The site on this toxin posed a problem of mixed chemistry. Spread over the end of a helix, short stretches of strand and several loops, it offered proline, leucine and tyrosine side chains to be covered, alongside backbone groups that needed hydrogen bonds if they were to be shielded from water. A nanobody had to accommodate both.

Target sequence: MNYFLHFLCYSNKKHYICNIKREASMKYSELHRKLRKAGCYPTNRVIAGHPEWYSPLTGKYFPTSHHEKQEVASGTLRKIYRDAGL

Starting nanobody: QVQLQESGGGLVQAGGSLRLSCAASGIIGRVLAMAWYRQTPGKQRERIAIIVIDGRTKYVDSVKGRFTISRDDAKNTMYLQMNSLIPEDTAVYYCNLETMSNDIPGDFWGRGTQVTVSS

The predicted pose of the binder on its target:
Amino acid sequence: MNYFLHFLCYSNKKHYICNIKREASMKYSELHRKLRKAGCYPTNRVIAGHPEWYSPLTGKYFPTSHHEKQEVASGTLRKIYRDAGL
Amino acid sequence: QVQLQESGGGLVQAGGSLRLSCAASGIIGRVLAMAWYRQTPGKQRERIAIIVIDGRTKYVDSVKGRFTISRDDAKNTMYLQMNSLIPEDTAVYYCNLETMSNDIPGDFWGRGTQVTVSS
């Protein structure tokens, strides 16, 4: 249990702080499902040592991870969302 | 076998309007995106509008506010409404379809339709 996140939930109304915790716990498996629903797909190439994905909407290529059970860091998630056009 | 049929091109006066259609047949799998491109002689083909599977759209700046992409999923047809046309819009317009079937992406193109805007 992360006691720092628990404090923020009590300080700022439930929905804001709990959304931050839920976002920080997103795994790559869930991210990949959201990407596919948005029309994105893996290209089967590698970028910066990671699997490359493509967004038809933005025309951008971006890296994700084969480690489907690993959590996506919040900064990484924001960048992927921007590159995917989510 | 996927086939794309563009229609609605032709000659129009500046300030006028045209509506392009792209009917798709023989699709295997899901449609990920449909797009309009245009090309003038000596230049690379440019994507001007796209609509993706979840309905979001994107336009290049030169057509924003004048052109509208839409689709009819039941007919597998997309449209480009082109308003306030200017001579710089003169080009061959191409329909593009991106699909996904059994984890294999597909990329298909129409033959193109000429749009000519006279001054």

Residues are numbered sequentially along each chain, not by an antibody scheme. However believable they seem, the structures and binding effects described here were computed, not measured. Each step applied edits to the incumbent, the best nanobody so far, and was compared with it.

## Step 1: Four edits in CDR1 and CDR2

The first variant was L32F+I50V+V52N+I53Y. In the starting nanobody, Leu32 lay against the target's Tyr41, Ile50 and Val52 covered its Pro56 and Leu57, and Ile53 met its Ala38. The variant was expected to be a much weaker binder, and the model could not place it reliably. Two new rings and a polar amide may have spoiled a close nonpolar fit, but no single edit could be blamed.

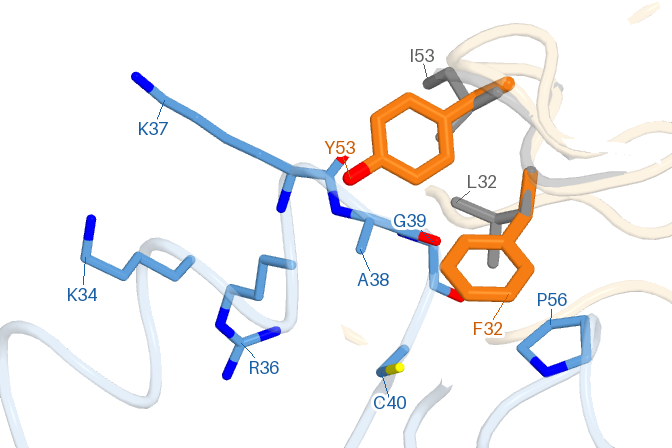
L32F and I53Y laid onto the incumbent's pose near the target's Ala38, Gly39 and Pro56, with old side chains gray, new ones orange and target residues blue. The close-ups each come from a single predicted structure, whose polar contacts are dashed; the text follows the consensus of the predictions, so the two can differ.

## Step 2: Tryptophan at position 56

R56W replaced a CDR2 arginine that hydrogen-bonded to the backbone of the target's Gly85. Predicted binding was far weaker, with no dependable pose. Arginine carries several hydrogen-bond donors on a long, flexible arm, and a rigid indole probably could not reach the backbone in the same way.

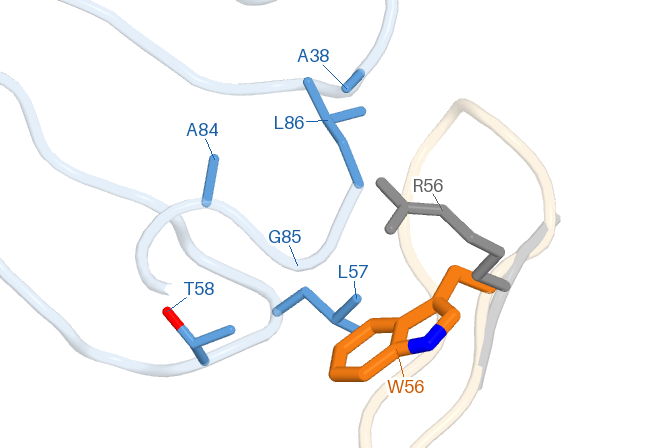
R56W laid onto the incumbent's pose near the target's Leu57, Gly85 and Leu86.

## Step 3: Threonine at position 53

I53T changed the isoleucine resting on the target's Ala38, in the helix. By the model, this variant was much less likely to bind, and its position on the target was uncertain. Threonine keeps the branched shape but is shorter and more polar, so it may have covered the alanine's methyl group poorly.

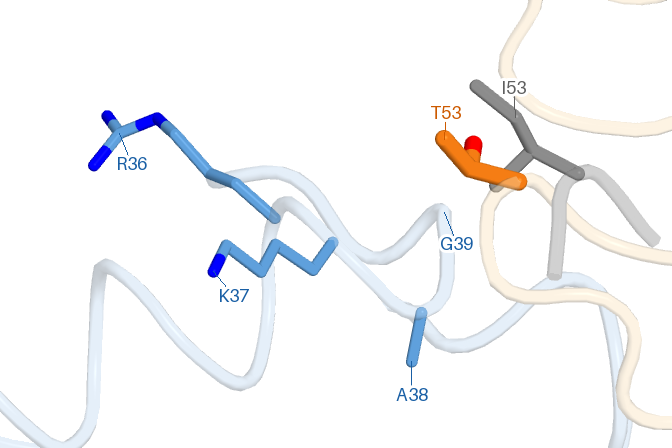
I53T beside the target's Lys37, Ala38 and Gly39.

## Step 4: Two phenylalanines and two threonines

L32F+I50F+V52T+R56T altered the residues that touched the target's Tyr41, Pro56 and Leu57, along with the arginine bonded to its Gly85. The set was predicted to weaken binding greatly, and no trustworthy complex emerged. Crowding by the rings and loss of the arginine's reach were both plausible causes.

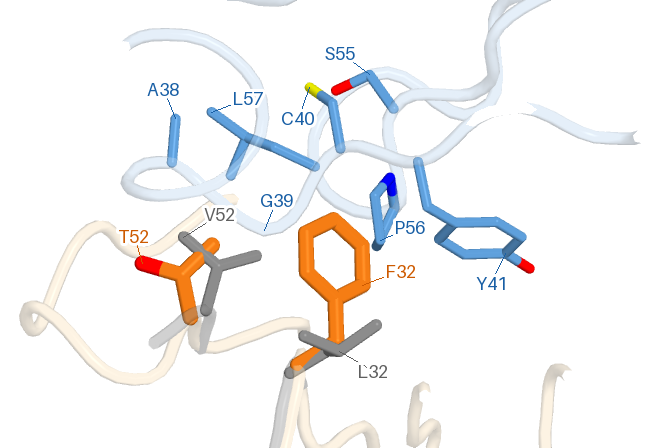
L32F and V52T laid onto the incumbent's pose near the target's Tyr41, Pro56 and Leu57.

## Step 5: Glycine at position 103

D103G removed a CDR3 aspartate that had no lasting contact with the target. The variant was expected to be a stronger binder and became the incumbent. Glycine made no lasting contact either, so the contacts did not explain the gain. Its flexible backbone may have let the loop settle more easily.

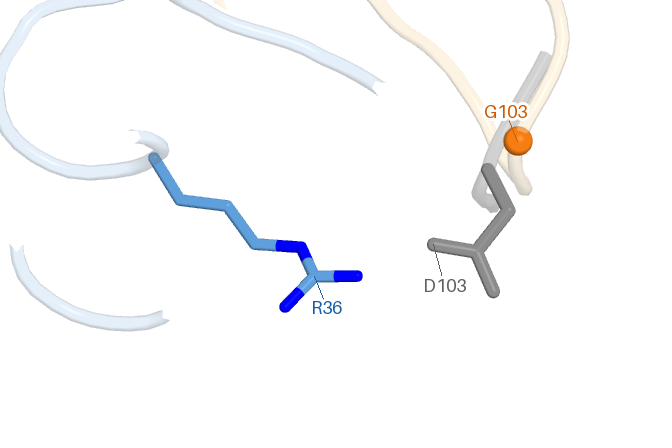
D103G shown with the target's Arg36.

## Step 6: Threonine at position 52

V52T swapped a methyl for a hydroxyl on the valine that covered the target's Pro56 and Leu57. Predicted binding was weaker, and the edit was dropped.

The pose shifted, bringing Thr52 against the target's Ala38, Gly39 and Leu57. The nanobody's Arg30, Leu32 and Ala33 picked up the target's Tyr41, Tyr54 and Pro56, respectively. However, Arg56 lost its bond to the target's Gly85, and Pro105 left its Tyr41. In this background, the new contacts apparently did not make up for the lost ones.

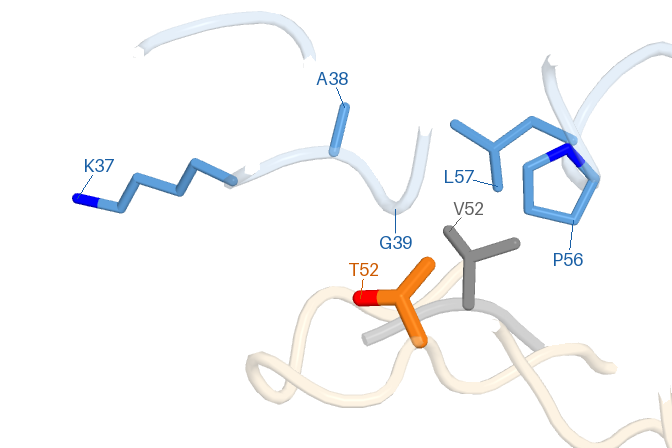
V52T among the target's Ala38, Gly39, Pro56 and Leu57.

## Step 7: Edits in all three CDRs

Next came L32W+V52Y+R56Q+P105D. Leu32 and Pro105 both touched the target's Tyr41, Val52 covered its Pro56 and Leu57, and Arg56 leaned on its Leu57 while bonding to its Gly85. The model made this variant far less likely to bind and found no convincing placement. Large rings in place of compact side chains, or a charge beside the tyrosine, could each have contributed.

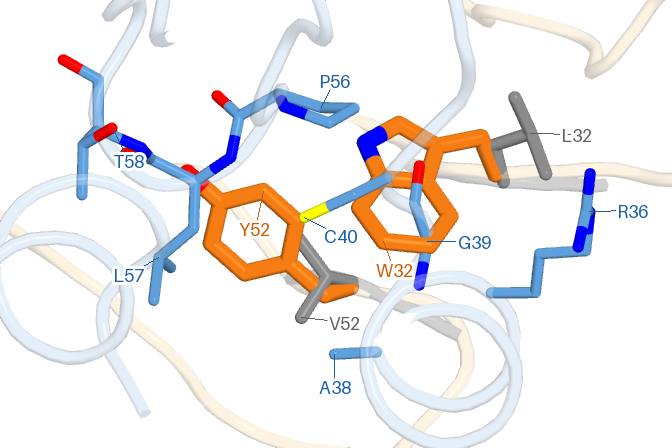
L32W and V52Y laid onto the incumbent's pose near the target's Gly39, Pro56 and Leu57.

## Step 8: Positions 32, 53, 56 and 105

L32E+I53V+R56K+P105F changed two of the residues on the target's Tyr41, the isoleucine on its Ala38 and the arginine at its Leu57 and Gly85. These edits were predicted to weaken binding sharply, and the pose was unresolved. I53V and R56K looked conservative, but they arrived with a new charge and a new ring, so their own effects stayed unknown.

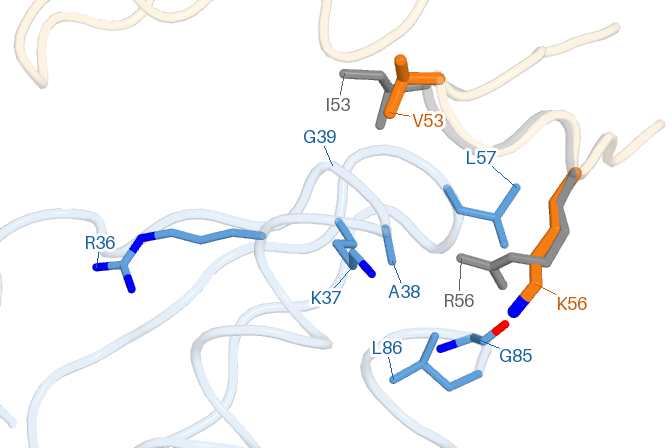
I53V and R56K laid onto the incumbent's pose near the target's Ala38, Leu57 and Gly85.

## Step 9: Isoleucine at position 32

L32I moved the branch point of the side chain that lay against the target's Tyr41. Predicted binding was about the same, and the incumbent stayed. Ile32 touched the target's Gly39 instead, while the nanobody's Arg56 gained a hydrogen bond to the backbone of the target's Ala38. That bond may have offset the lost contact with the ring.

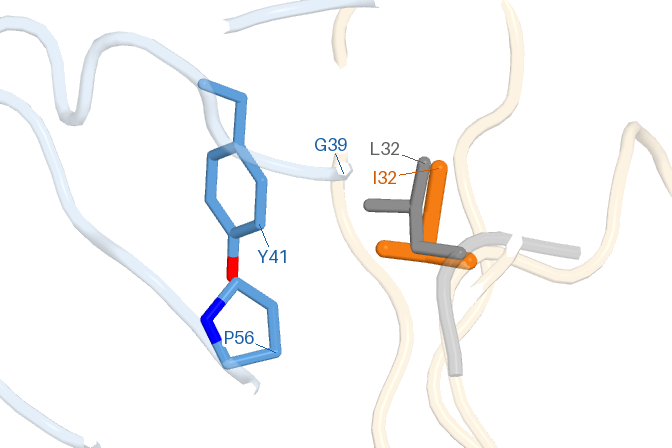
L32I near the target's Gly39, Tyr41 and Pro56.

## Step 10: Leucine at position 98

E98L replaced a CDR3 glutamate that only grazed the target's Tyr41, Tyr54 and Pro56. The edit was predicted to strengthen binding and was carried forward with D103G.

Leu98 settled against the target's Pro56. A carboxylate is costly to shield from water without a polar partner, whereas a leucine of similar size gains from burial. The likely benefit was a better chemical match to the proline ring with little added bulk.

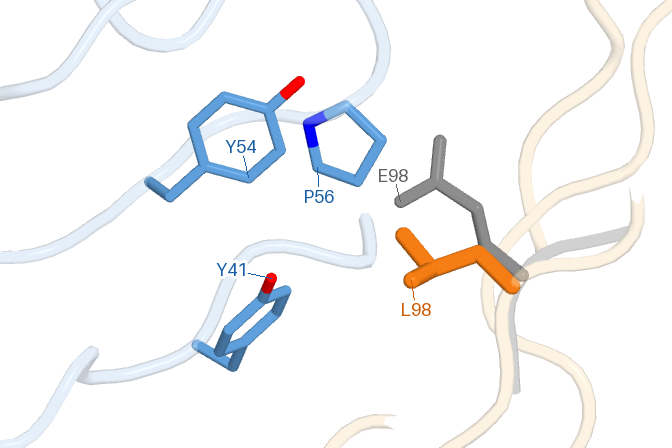
E98L facing the target's Tyr41, Tyr54 and Pro56.

## Step 11: Positions 50, 52, 58 and 106

The variant was I50V+V52T+K58N+G106S. In the incumbent, Ile50 covered the target's Pro56 and Leu57, Val52 and Lys58 touched its Leu57, and Gly106 had no stable contact. By the model, the variant was more likely to bind, and all four edits entered the incumbent.

Val50 kept only the target's Leu57, while Thr52 reached both Pro56 and Leu57. Asn58 stayed against that leucine and added a hydrogen bond to its backbone, a role suited to a short amide. Ser106 remained out of steady contact. Elsewhere, the nanobody's Ala33 met the target's Pro56, and Arg56 met its Leu86.

Smaller side chains may have allowed a closer fit, though no edit could be credited separately. V52T alone had been unfavorable in step 6, so either its effect depended on its neighbors or the other edits outweighed it.

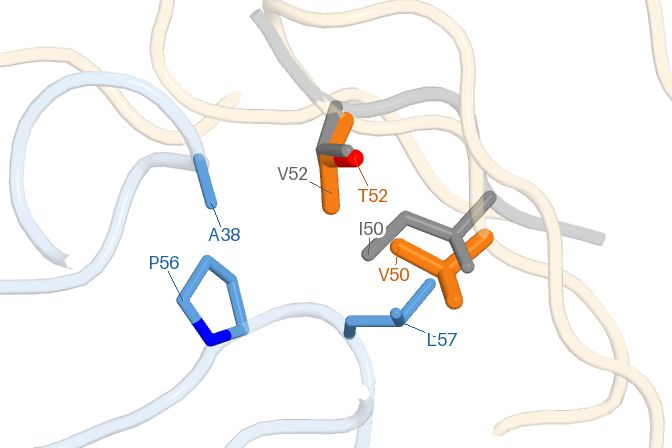
V52T and I50V beside the target's Ala38, Pro56 and Leu57.

## Step 12: Tryptophan at position 98

L98W enlarged the residue sitting on the target's Pro56. The result was expected to be a far weaker binder, and it could not be docked with confidence. Aromatic rings often stack well on proline, but there was probably too little room here for an indole.

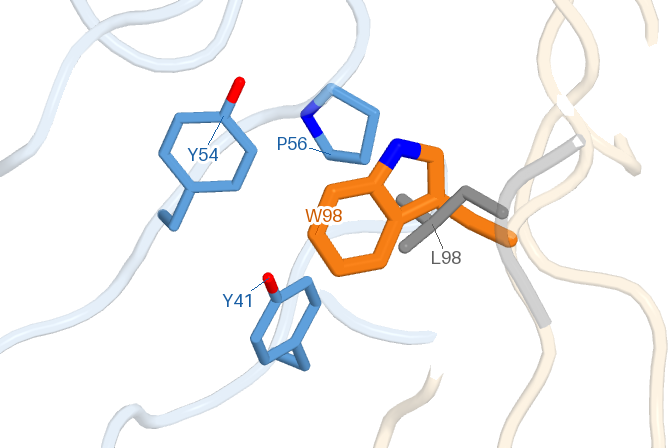
L98W near the target's Tyr41, Tyr54 and Pro56.

## Step 13: Leucine at position 50

V50L lengthened the valine that touched the target's Leu57. Predicted binding was much weaker. Leu50 reached both Pro56 and Leu57 on the target, but the pose moved. The nanobody's Ala33 and Thr52 lost the proline, and its framework Arg47 lost a hydrogen bond to the backbone of the target's Leu57. Since isoleucine had served here earlier, leucine's different branching may have mattered more than its size.

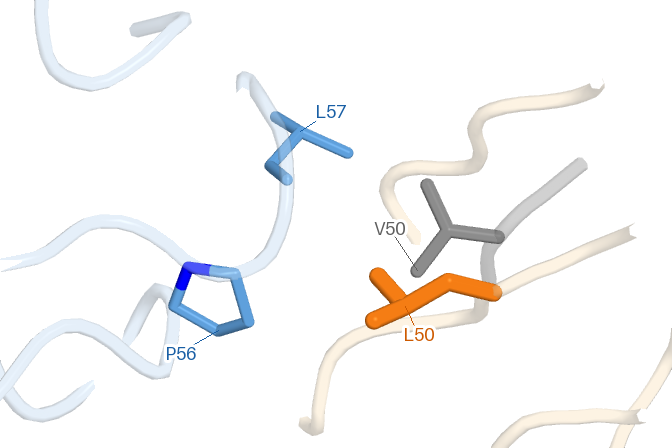
V50L against the target's Pro56 and Leu57.

## Step 14: Isoleucine at position 32 in a new background

L32I was applied to the current incumbent, in which Leu32 still met the target's Tyr41. The edit was predicted to weaken binding. As in step 9, Ile32 touched the target's Gly39 instead, but no new hydrogen bond appeared, and the nanobody's Ala33 lost the target's Pro56. The same edit seemingly cost more when nothing compensated for it.

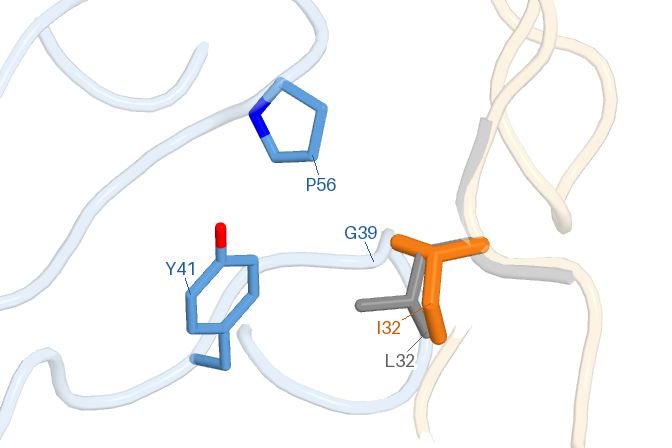
L32I in the later incumbent, near the target's Gly39, Tyr41 and Pro56.

## Step 15: Valine at position 32

L32V shortened that same leucine on the target's Tyr41. The variant was much less likely to bind, by the model. Val32 also ended up on the target's Gly39, and the nanobody's Thr52 lost the target's Pro56. Both valine and isoleucine branch close to the backbone, and both missed the tyrosine, suggesting that leucine's more distant fork supplied the necessary reach.

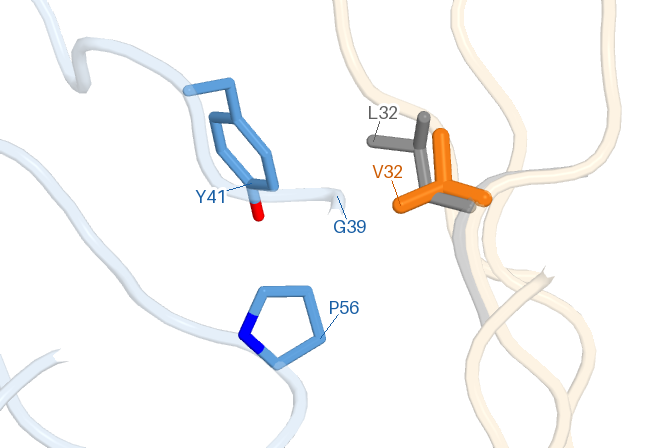
L32V near the target's Gly39, Tyr41 and Pro56.

## Step 16: Tryptophan at position 105

P105W replaced the CDR3 proline lying on the target's Tyr41. Predicted binding became far weaker, and the model gave no reliable arrangement. Proline both stiffens a loop and offers a compact surface to an aromatic ring, and tryptophan may have sacrificed both.

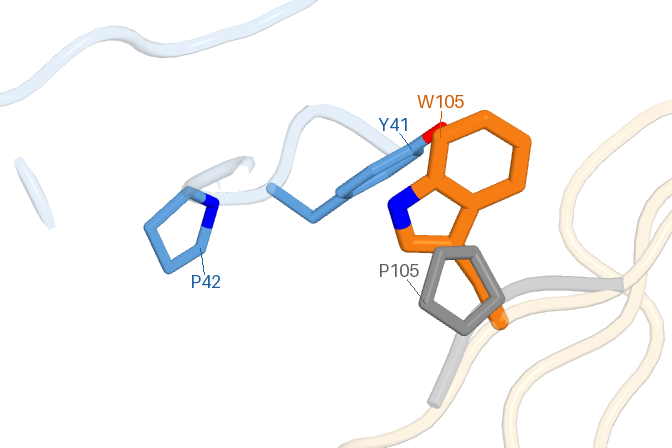
P105W laid onto the incumbent's pose near the target's Tyr41 and Pro42.

## Step 17: Tyrosine at position 98

L98Y put a phenol in place of the leucine on the target's Pro56. This variant was expected to be a much weaker binder, and its placement was uncertain. Taken with the glutamate and tryptophan results, this suggested a space suited to a medium-sized nonpolar side chain.

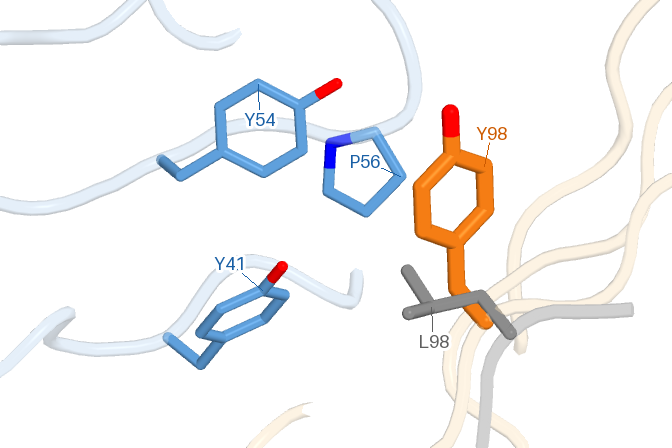
L98Y near the target's Tyr41, Tyr54 and Pro56.

## Step 18: Tyrosine at position 30

R30Y changed a CDR1 arginine that only brushed the target's Arg36. Predicted binding was essentially unchanged, and the edit was not kept. Tyr30 made no persistent contact, as might be expected at the rim of an interface.

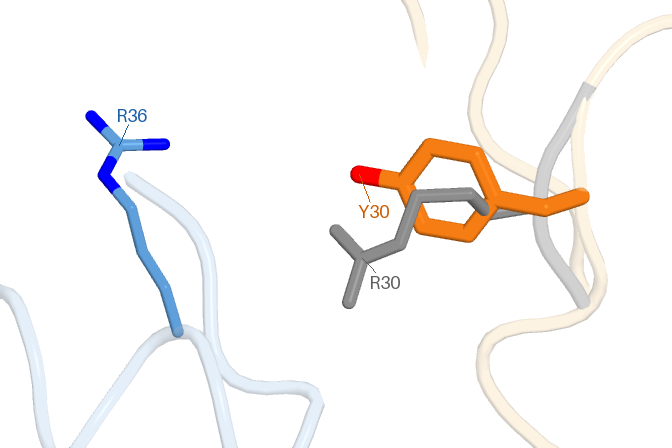
R30Y shown with the target's Arg36.

## What the target wanted

The best design was the incumbent from step 11, carrying I50V+V52T+K58N+E98L+D103G+G106S. It was expected to be a far stronger binder than the starting nanobody, and its interface was modelled with confidence.

Final nanobody: QVQLQESGGGLVQAGGSLRLSCAASGIIGRVLAMAWYRQTPGKQRERIAVITIDGRTNYVDSVKGRFTISRDDAKNTMYLQMNSLIPEDTAVYYCNLLTMSNGIPSDFWGRGTQVTVSS

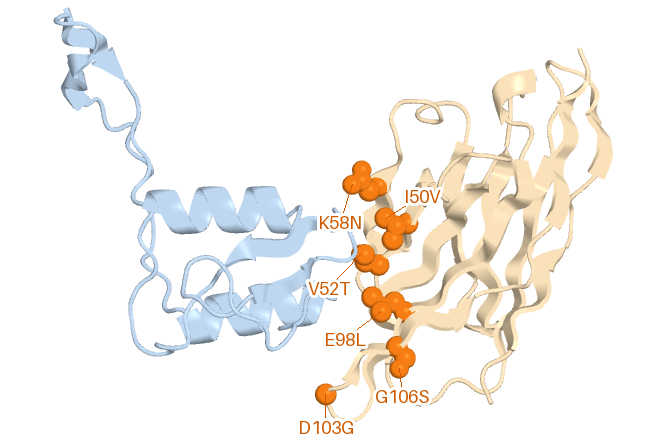
The final complex, with the target pale blue, the nanobody pale orange and side chains that differ from the start as orange spheres.

The predictions favored compact side chains around the target's Pro56 and Leu57, supplied by the nanobody's Ala33, Val50, Thr52 and Leu98. The target's Tyr41 was met by the nonpolar Leu32, Met100 and Pro105. Its Ala38 was touched by Asp54 and by Ile53, where isoleucine was much preferred to threonine.

The favored polar contacts went to the target's backbone: from the nanobody's Arg47 to Pro56 and Leu57, from Asn58 to Leu57, and from the long Arg56 to Gly85. Glycine was preferred to aspartate at nanobody position 103, despite making no steady contact.

The predictions argued against a charged glutamate or a large ring at nanobody position 98, tryptophan at 56 or 105, leucine at 50, and early branching at 32 in the final background. Overall, they favored closely fitted, modest side chains, backed by hydrogen bonds to the target's backbone, over added bulk.